Mutations in a nanobody designed against a HicB-like antitoxin

The target is the HicB-like antitoxin of toxin-antitoxin system domain-containing protein from Desulfobacteria.

Target sequence: MQRNADDYAALPYRVEITAIAQEEGGGYLARLPQFGRLGILGDGETPEEALRELEAAKRERFAEYLAEERAIPEPET

Starting nanobody, numbered sequentially along the chain: QVQLVESGGGLVQAGGSLRLSCAASGYLSLIYAMGWYRQAPGKERELVAGIYLDDGVTYYADSVKGRFTISRDNAKNTVYLQMNSLKPEDTAVYYCAAKRVGLRGYDYWGQGTQVTVSS

Computed backbone of the complex, before any changes:
Amino acid sequence: MQRNADDYAALPYRVEITAIAQEEGGGYLARLPQFGRLGILGDGETPEEALRELEAAKRERFAEYLAEERAIPEPET
Amino acid sequence: QVQLVESGGGLVQAGGSLRLSCAASGYLSLIYAMGWYRQAPGKERELVAGIYLDDGVTYYADSVKGRFTISRDNAKNTVYLQMNSLKPEDTAVYYCAAKRVGLRGYDYWGQGTQVTVSS
Repeated sequence: MQRNADDYAALPYRVEITAIAQEEGGGYLARLPQFGRLGILGDGETPEEALRELEAAKRERFAEYLAEERAIPEPET
Repeated sequence: QVQLVESGGGLVQAGGSLRLSCAASGYLSLIYAMGWYRQAPGKERELVAGIYLDDGVTYYADSVKGRFTISRDNAKNTVYLQMNSLKPEDTAVYYCAAKRVGLRGYDYWGQGTQVTVSS
């Protein structure tokens, strides 16, 4: 009955993708803004790579939330 | 540039406790996680514990769960590793590490602090 990390990763959390300044390494940062400025994120040389890294990070991070018995908020509407 | 300075290592008897500190300085705005790794002679460096800076979520290696606690002091940009119930197998050099956006696969590392647990 309880959601596991994969279940949470499938929920429609809003995603933001932004360019990383060249002086800060360049590339793209994908994040879930509901989880803070640098809470759950992925980065890559392209937006597509950043999104793939974000998807992996979501599963890892939600598993860590669950292991710590920390509540995972529902996606905001 | 990010610099990490560890302290608090030393010699302790089995069953004892130590508290490690790692002070971070430099350009910290893109640092999203900090943690501790350790390396015993002849072995590979291994994760001990980590903490995500925005939400405070922690994670631990199975070998230290229940004995070690990572925490942070936001005002000082410092993380701590409280090590209780120490065992001889915890003997290692302990390294502080920080993860940064944009350095895929790379972390910043301190120079390490020795922890020796005698039987």

Every structure and outcome here is a computed prediction, not a laboratory measurement.

Carrying Y52Q/L103Y, the binder is predicted to bind far more weakly than the starting design, the initial template. Binder Y52 in CDR2 normally lies against target R61 and E64 and hydrogen-bonds to E64, while binder L103 only grazes target D43. The candidate has no reliable pose, so blaming the lost ring is an inference.

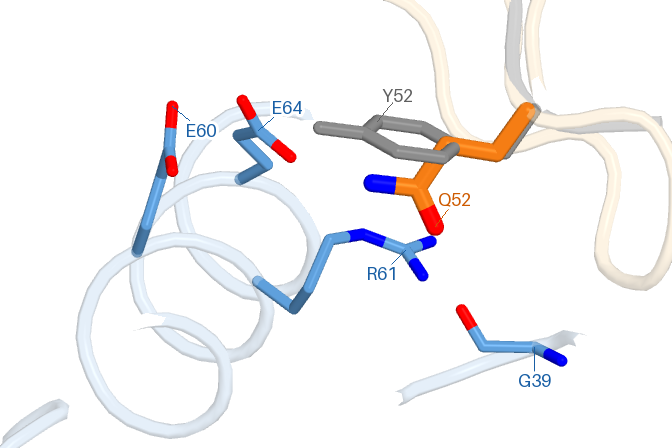
Y52Q overlaid on the template's pose near target R61 and E64, with the old side chain gray, the new one orange and target residues blue. These views use one predicted model apiece and draw its polar contacts as dashes; the description keeps to bonds found in a majority of the models.

As a result of D54E/D107A, predicted affinity is gained, and this candidate becomes the template. Binder D54 hydrogen-bonds to the backbone of target R37 and L38, whereas E54 rests along target G36, L38 and G39. The longer side chain may fit this loop better. Binder position 107 makes no lasting contact either way, but its contribution cannot be separated.

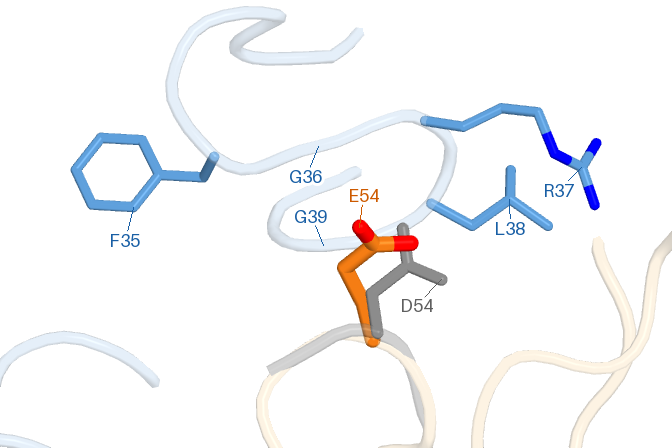
D54E beside the target loop from F35 to G39.

For Y32D/E54D, the prediction is greatly reduced binding, with no dependable pose. Binder Y32 in CDR1 covers target L38 and L41, and a small charged aspartate probably suits those leucines poorly. The reversion at binder position 54 may add to the loss.

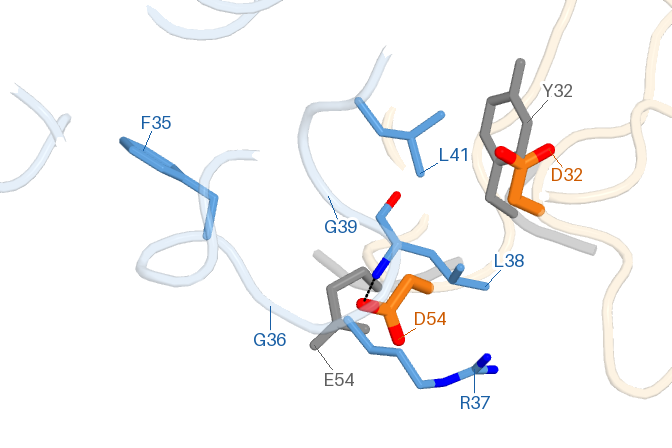
Y32D and E54D with target G36, L38, G39 and L41.

With Y32F/E54D/L103G, modelled binding goes down. Binder F32 still covers both target leucines, and G103 remains marginal at target D43. Binder D54 keeps target L38 but gives up G36 and G39, a plausible though unisolated cause. New contacts elsewhere, including a salt bridge from binder R104 to target E45, do not compensate.

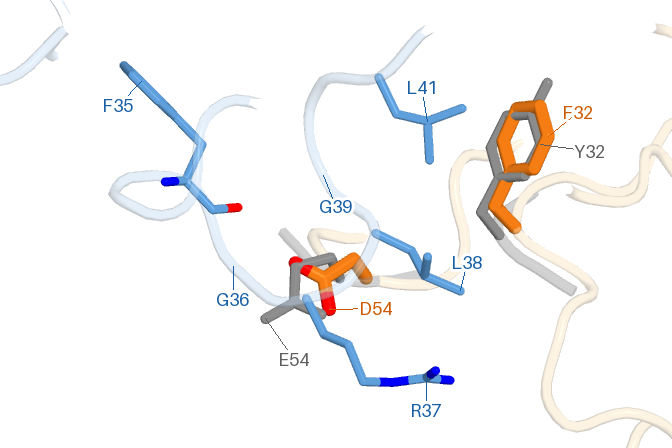
Y32F and E54D with target G36, L38, G39 and L41.

Carrying D55Y, the binder forms a far weaker predicted interaction than the template. Binder D55 makes a salt bridge with target R61, and both touches and hydrogen-bonds to target Y65. The tyrosine keeps the backbone bond to target R70 but turns to target F35 and G36, while binder E54 loses target L38. These loop contacts apparently cannot replace an acid anchored on the helix.

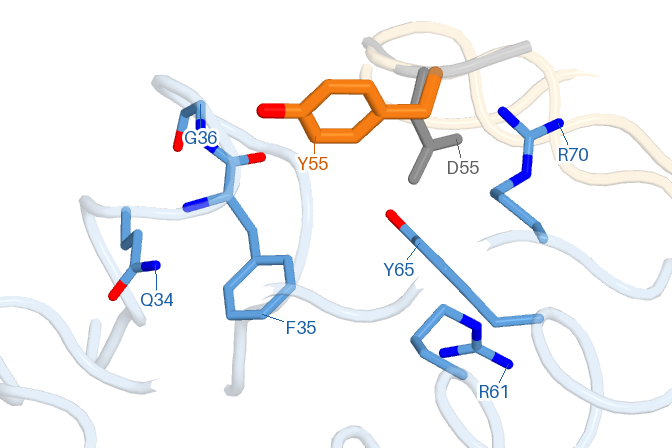
D55Y among target F35, G36, R61, Y65 and R70.

As a result of Y52G, computed affinity is lost. Glycine scarcely reaches target R61 and offers neither the packing nor the hydrogen bond that tyrosine gives target E64. This single mutation shows that the tyrosine side chain contributes in its own right.

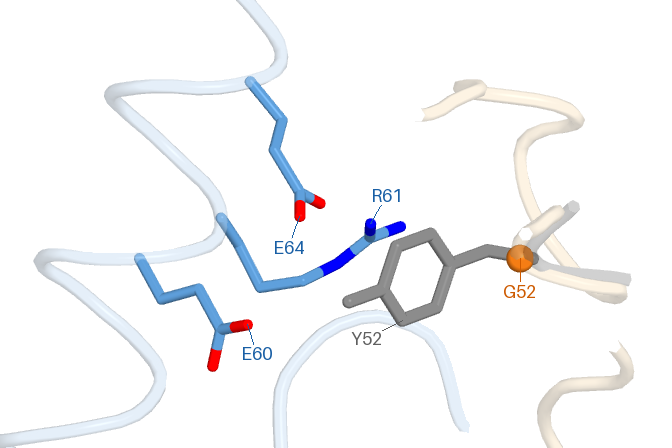
Y52G facing target E60, R61 and E64.

The predicted call on Y32K/Y52G/G102S is a large reduction in binding, and the candidate cannot be placed with confidence. It removes the binder's rings from both the target's L38 and L41 patch and its R61 and E64 patch. It also alters binder G102, whose backbone bonds to target D43. The share of each mutation is unknown.

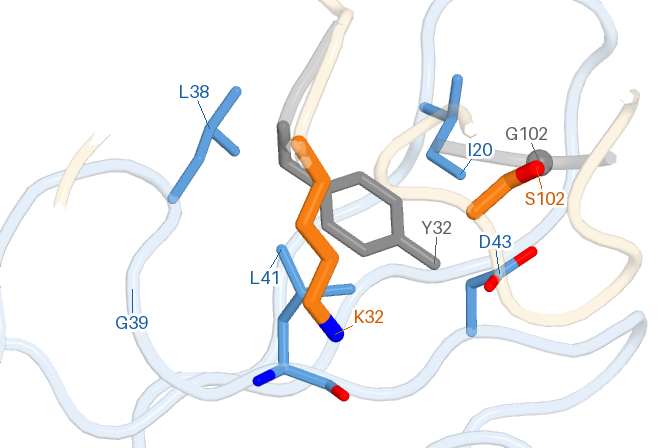
Y32K and G102S overlaid on the template's pose near target I20, L38, L41 and D43.

What happens to predicted binding with V57A/G102L is that it falls sharply. Binder V57 sits against target E64, Y65 and R70, whereas alanine only brushes R61 and R70. Binder L102 keeps the backbone bond to target D43 and adds packing on I20, G25, D43 and G44, but binder V101 loses target I20. Lost packing at 57, crowding at 102 or both could be responsible.

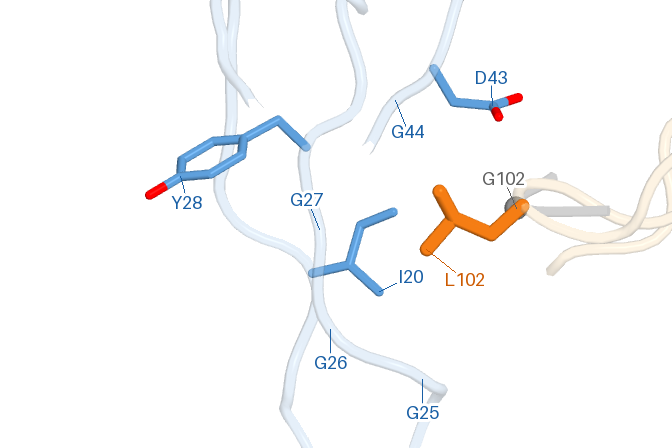
G102L among target I20, G25, D43 and G44.

Carrying S29E/E54D, the binder is expected to bind more weakly than the template. Binder E29 retains the backbone bond to target R37 and adds a salt bridge there. Binder D54 bonds to the backbone of target L38 and G39 but leaves G36. The shorter acid is again a suspect, although a cost from E29 cannot be excluded.

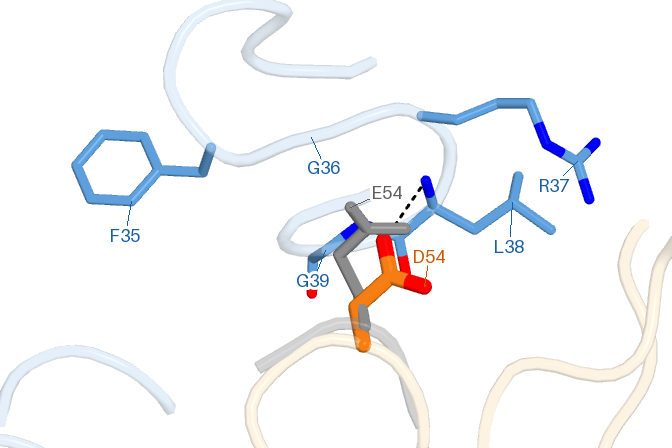
E54D beside target G36, R37, L38 and G39.

As a result of S29W/L30N/V101L, predicted affinity is essentially neither gained nor lost, and the template stays. Binder W29 adds packing against target R37, and N30 trades packing on target E24 for hydrogen bonds to E24 and R37. Binder L101 holds target I20 and L29 while exchanging L38 for D43. The mutations may each be tolerated, or their effects may cancel.

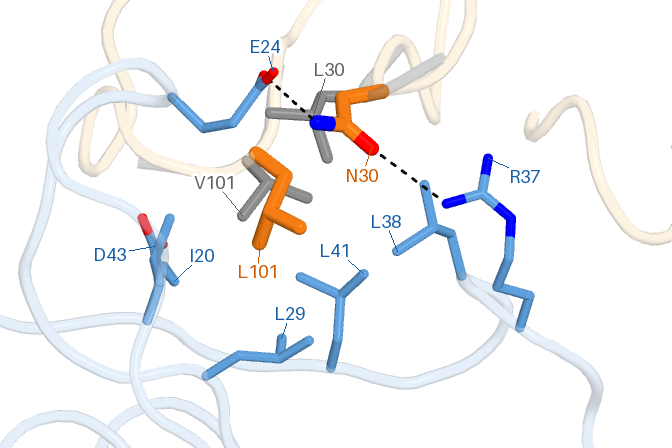
L30N and V101L with target I20, E24, L29, R37 and D43.

For S29W/Y32K/R104A, the prediction is much poorer binding, without a trustworthy pose. W29 replaces a serine whose backbone bonds to target R37, but it also appears in the preceding neutral candidate. Suspicion therefore falls on putting lysine against target L38 and L41, or on removing binder R104's salt bridges to target E49 and E53.

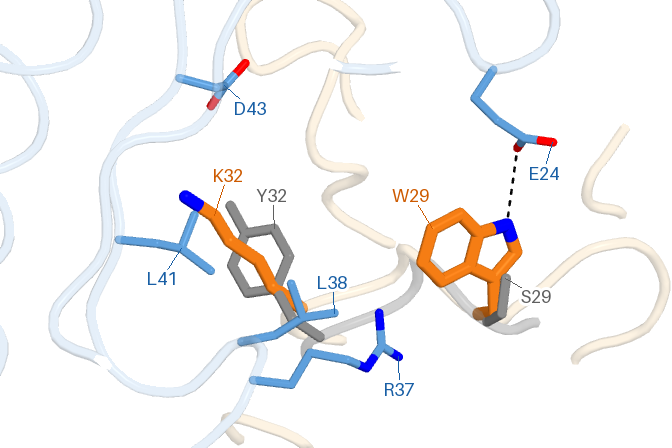
S29W and Y32K near target R37, L38 and L41.

With Y52T, modelled binding drops steeply and no convincing pose remains. Threonine has a hydroxyl but presumably lacks the reach and flat surface that tyrosine presents to target R61 and E64. The contacts do not explain why it fares worse than glycine.

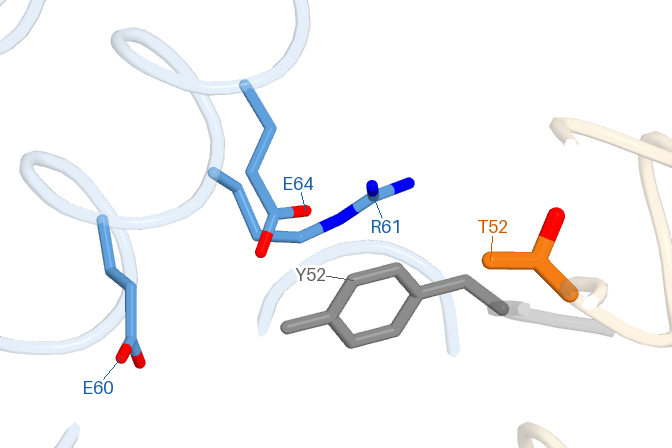
Y52T facing target E60, R61 and E64.

Carrying T58R, the binder forms a stronger predicted interaction, and this candidate becomes the template. Binder T58 hydrogen-bonds to target E68 through both backbone and side chain. Arginine keeps the backbone bond, lies against this helical glutamate and forms a salt bridge with it, so charge pairing is the likely benefit. Binder G56 also gains a backbone bond to target R70, and binder Y59 meets target E64.

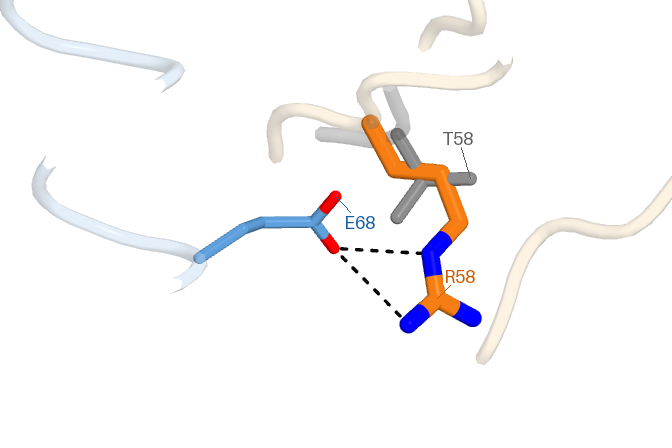
T58R beside target E68.

As a result of L103G, computed affinity is about unchanged, and the mutation is not kept. Leucine and glycine alike only skim target D43, which suggests this side chain does little. Binder G56 and V57 lose contacts with target R70 at no evident cost.

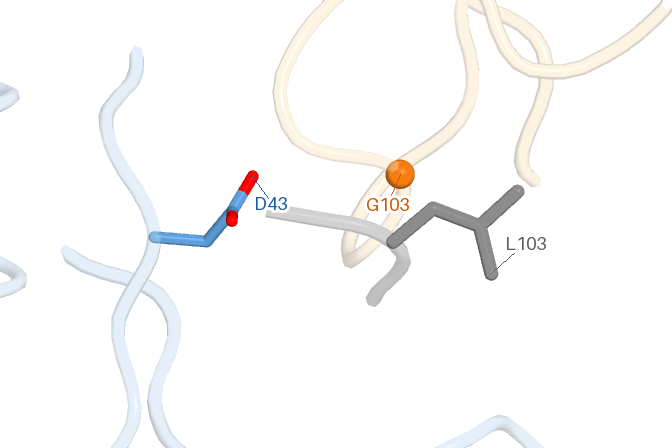
L103G beside target D43.

The predicted call on S29D/I31V/A33D is enhanced binding, and all three mutations enter the template. Binder D29 keeps the backbone bond to target R37 and adds a salt bridge. Binder position 31 stays at the fringe of target L38, and position 33 has no stable contact before or after. The charge pair is a plausible cause, but it is not isolated, and the same pairing does not rescue S29E/E54D.

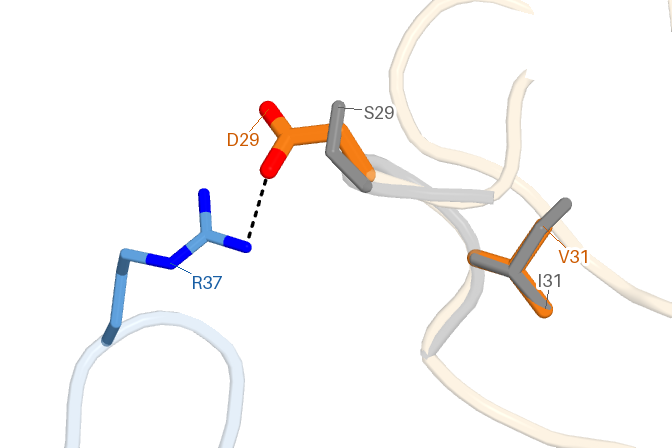
S29D and I31V near target R37.

What happens to predicted binding with R58T/R100V is that it goes down. Binder T58 returns to hydrogen bonding alone at target E68. Binder R100 in CDR3 holds target E24 by a salt bridge, packing and a bond to its backbone, whereas valine merely grazes target D43. The earlier T58R result suggests that the reversion is costly, leaving the effect of R100V uncertain.

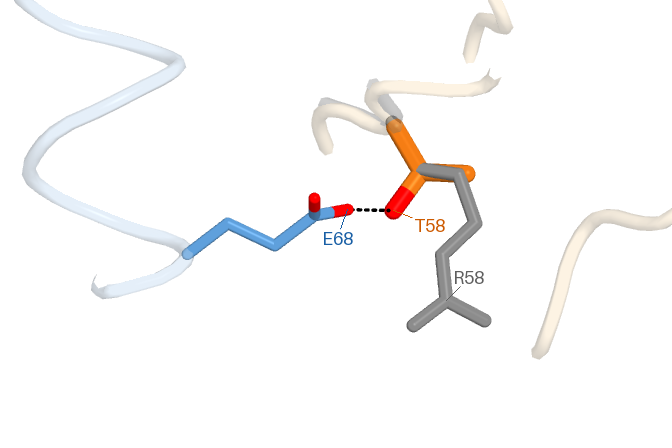
R58T beside target E68.

The best design overall carries S29D/I31V/A33D/D54E/T58R/D107A. It has a confidently modelled interface and is predicted to bind far better than the start.

Final sequence: QVQLVESGGGLVQAGGSLRLSCAASGYLDLVYDMGWYRQAPGKERELVAGIYLEDGVRYYADSVKGRFTISRDNAKNTVYLQMNSLKPEDTAVYYCAAKRVGLRGYAYWGQGTQVTVSS

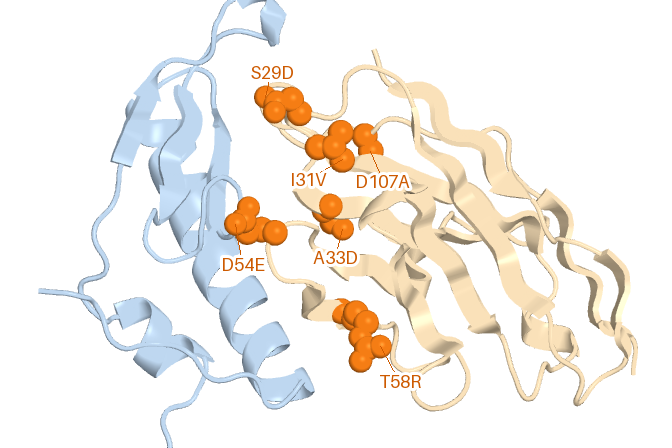
The final complex, with the target pale blue, the binder pale orange and side chains that differ from the start as orange spheres.

The predictions favor a binder whose CDR2 complements the target helix from R61 to E68. Single mutations support tyrosine at binder position 52 against target R61 and E64, aspartate at 55 against target R61 and Y65, and arginine at 58 against target E68. Combined mutations point less firmly to an aromatic ring at binder position 32 over target L38 and L41, glutamate at 54 along the target's G36 to G39 loop, aspartate at 29 beside target R37, and arginine at 100 beside target E24. They also favor keeping binder V57 and G102, with an aliphatic side chain at 101 against target I20 and L29. Binder L103 appears dispensable.

The predictions argue against shrinking binder Y52 or replacing D55 with a ring, and more tentatively against a charge at 32, a shorter acid at 54, or a smaller residue at 57 together with a bulky one at 102. Added contacts are a poor guide when they come at the expense of these anchors.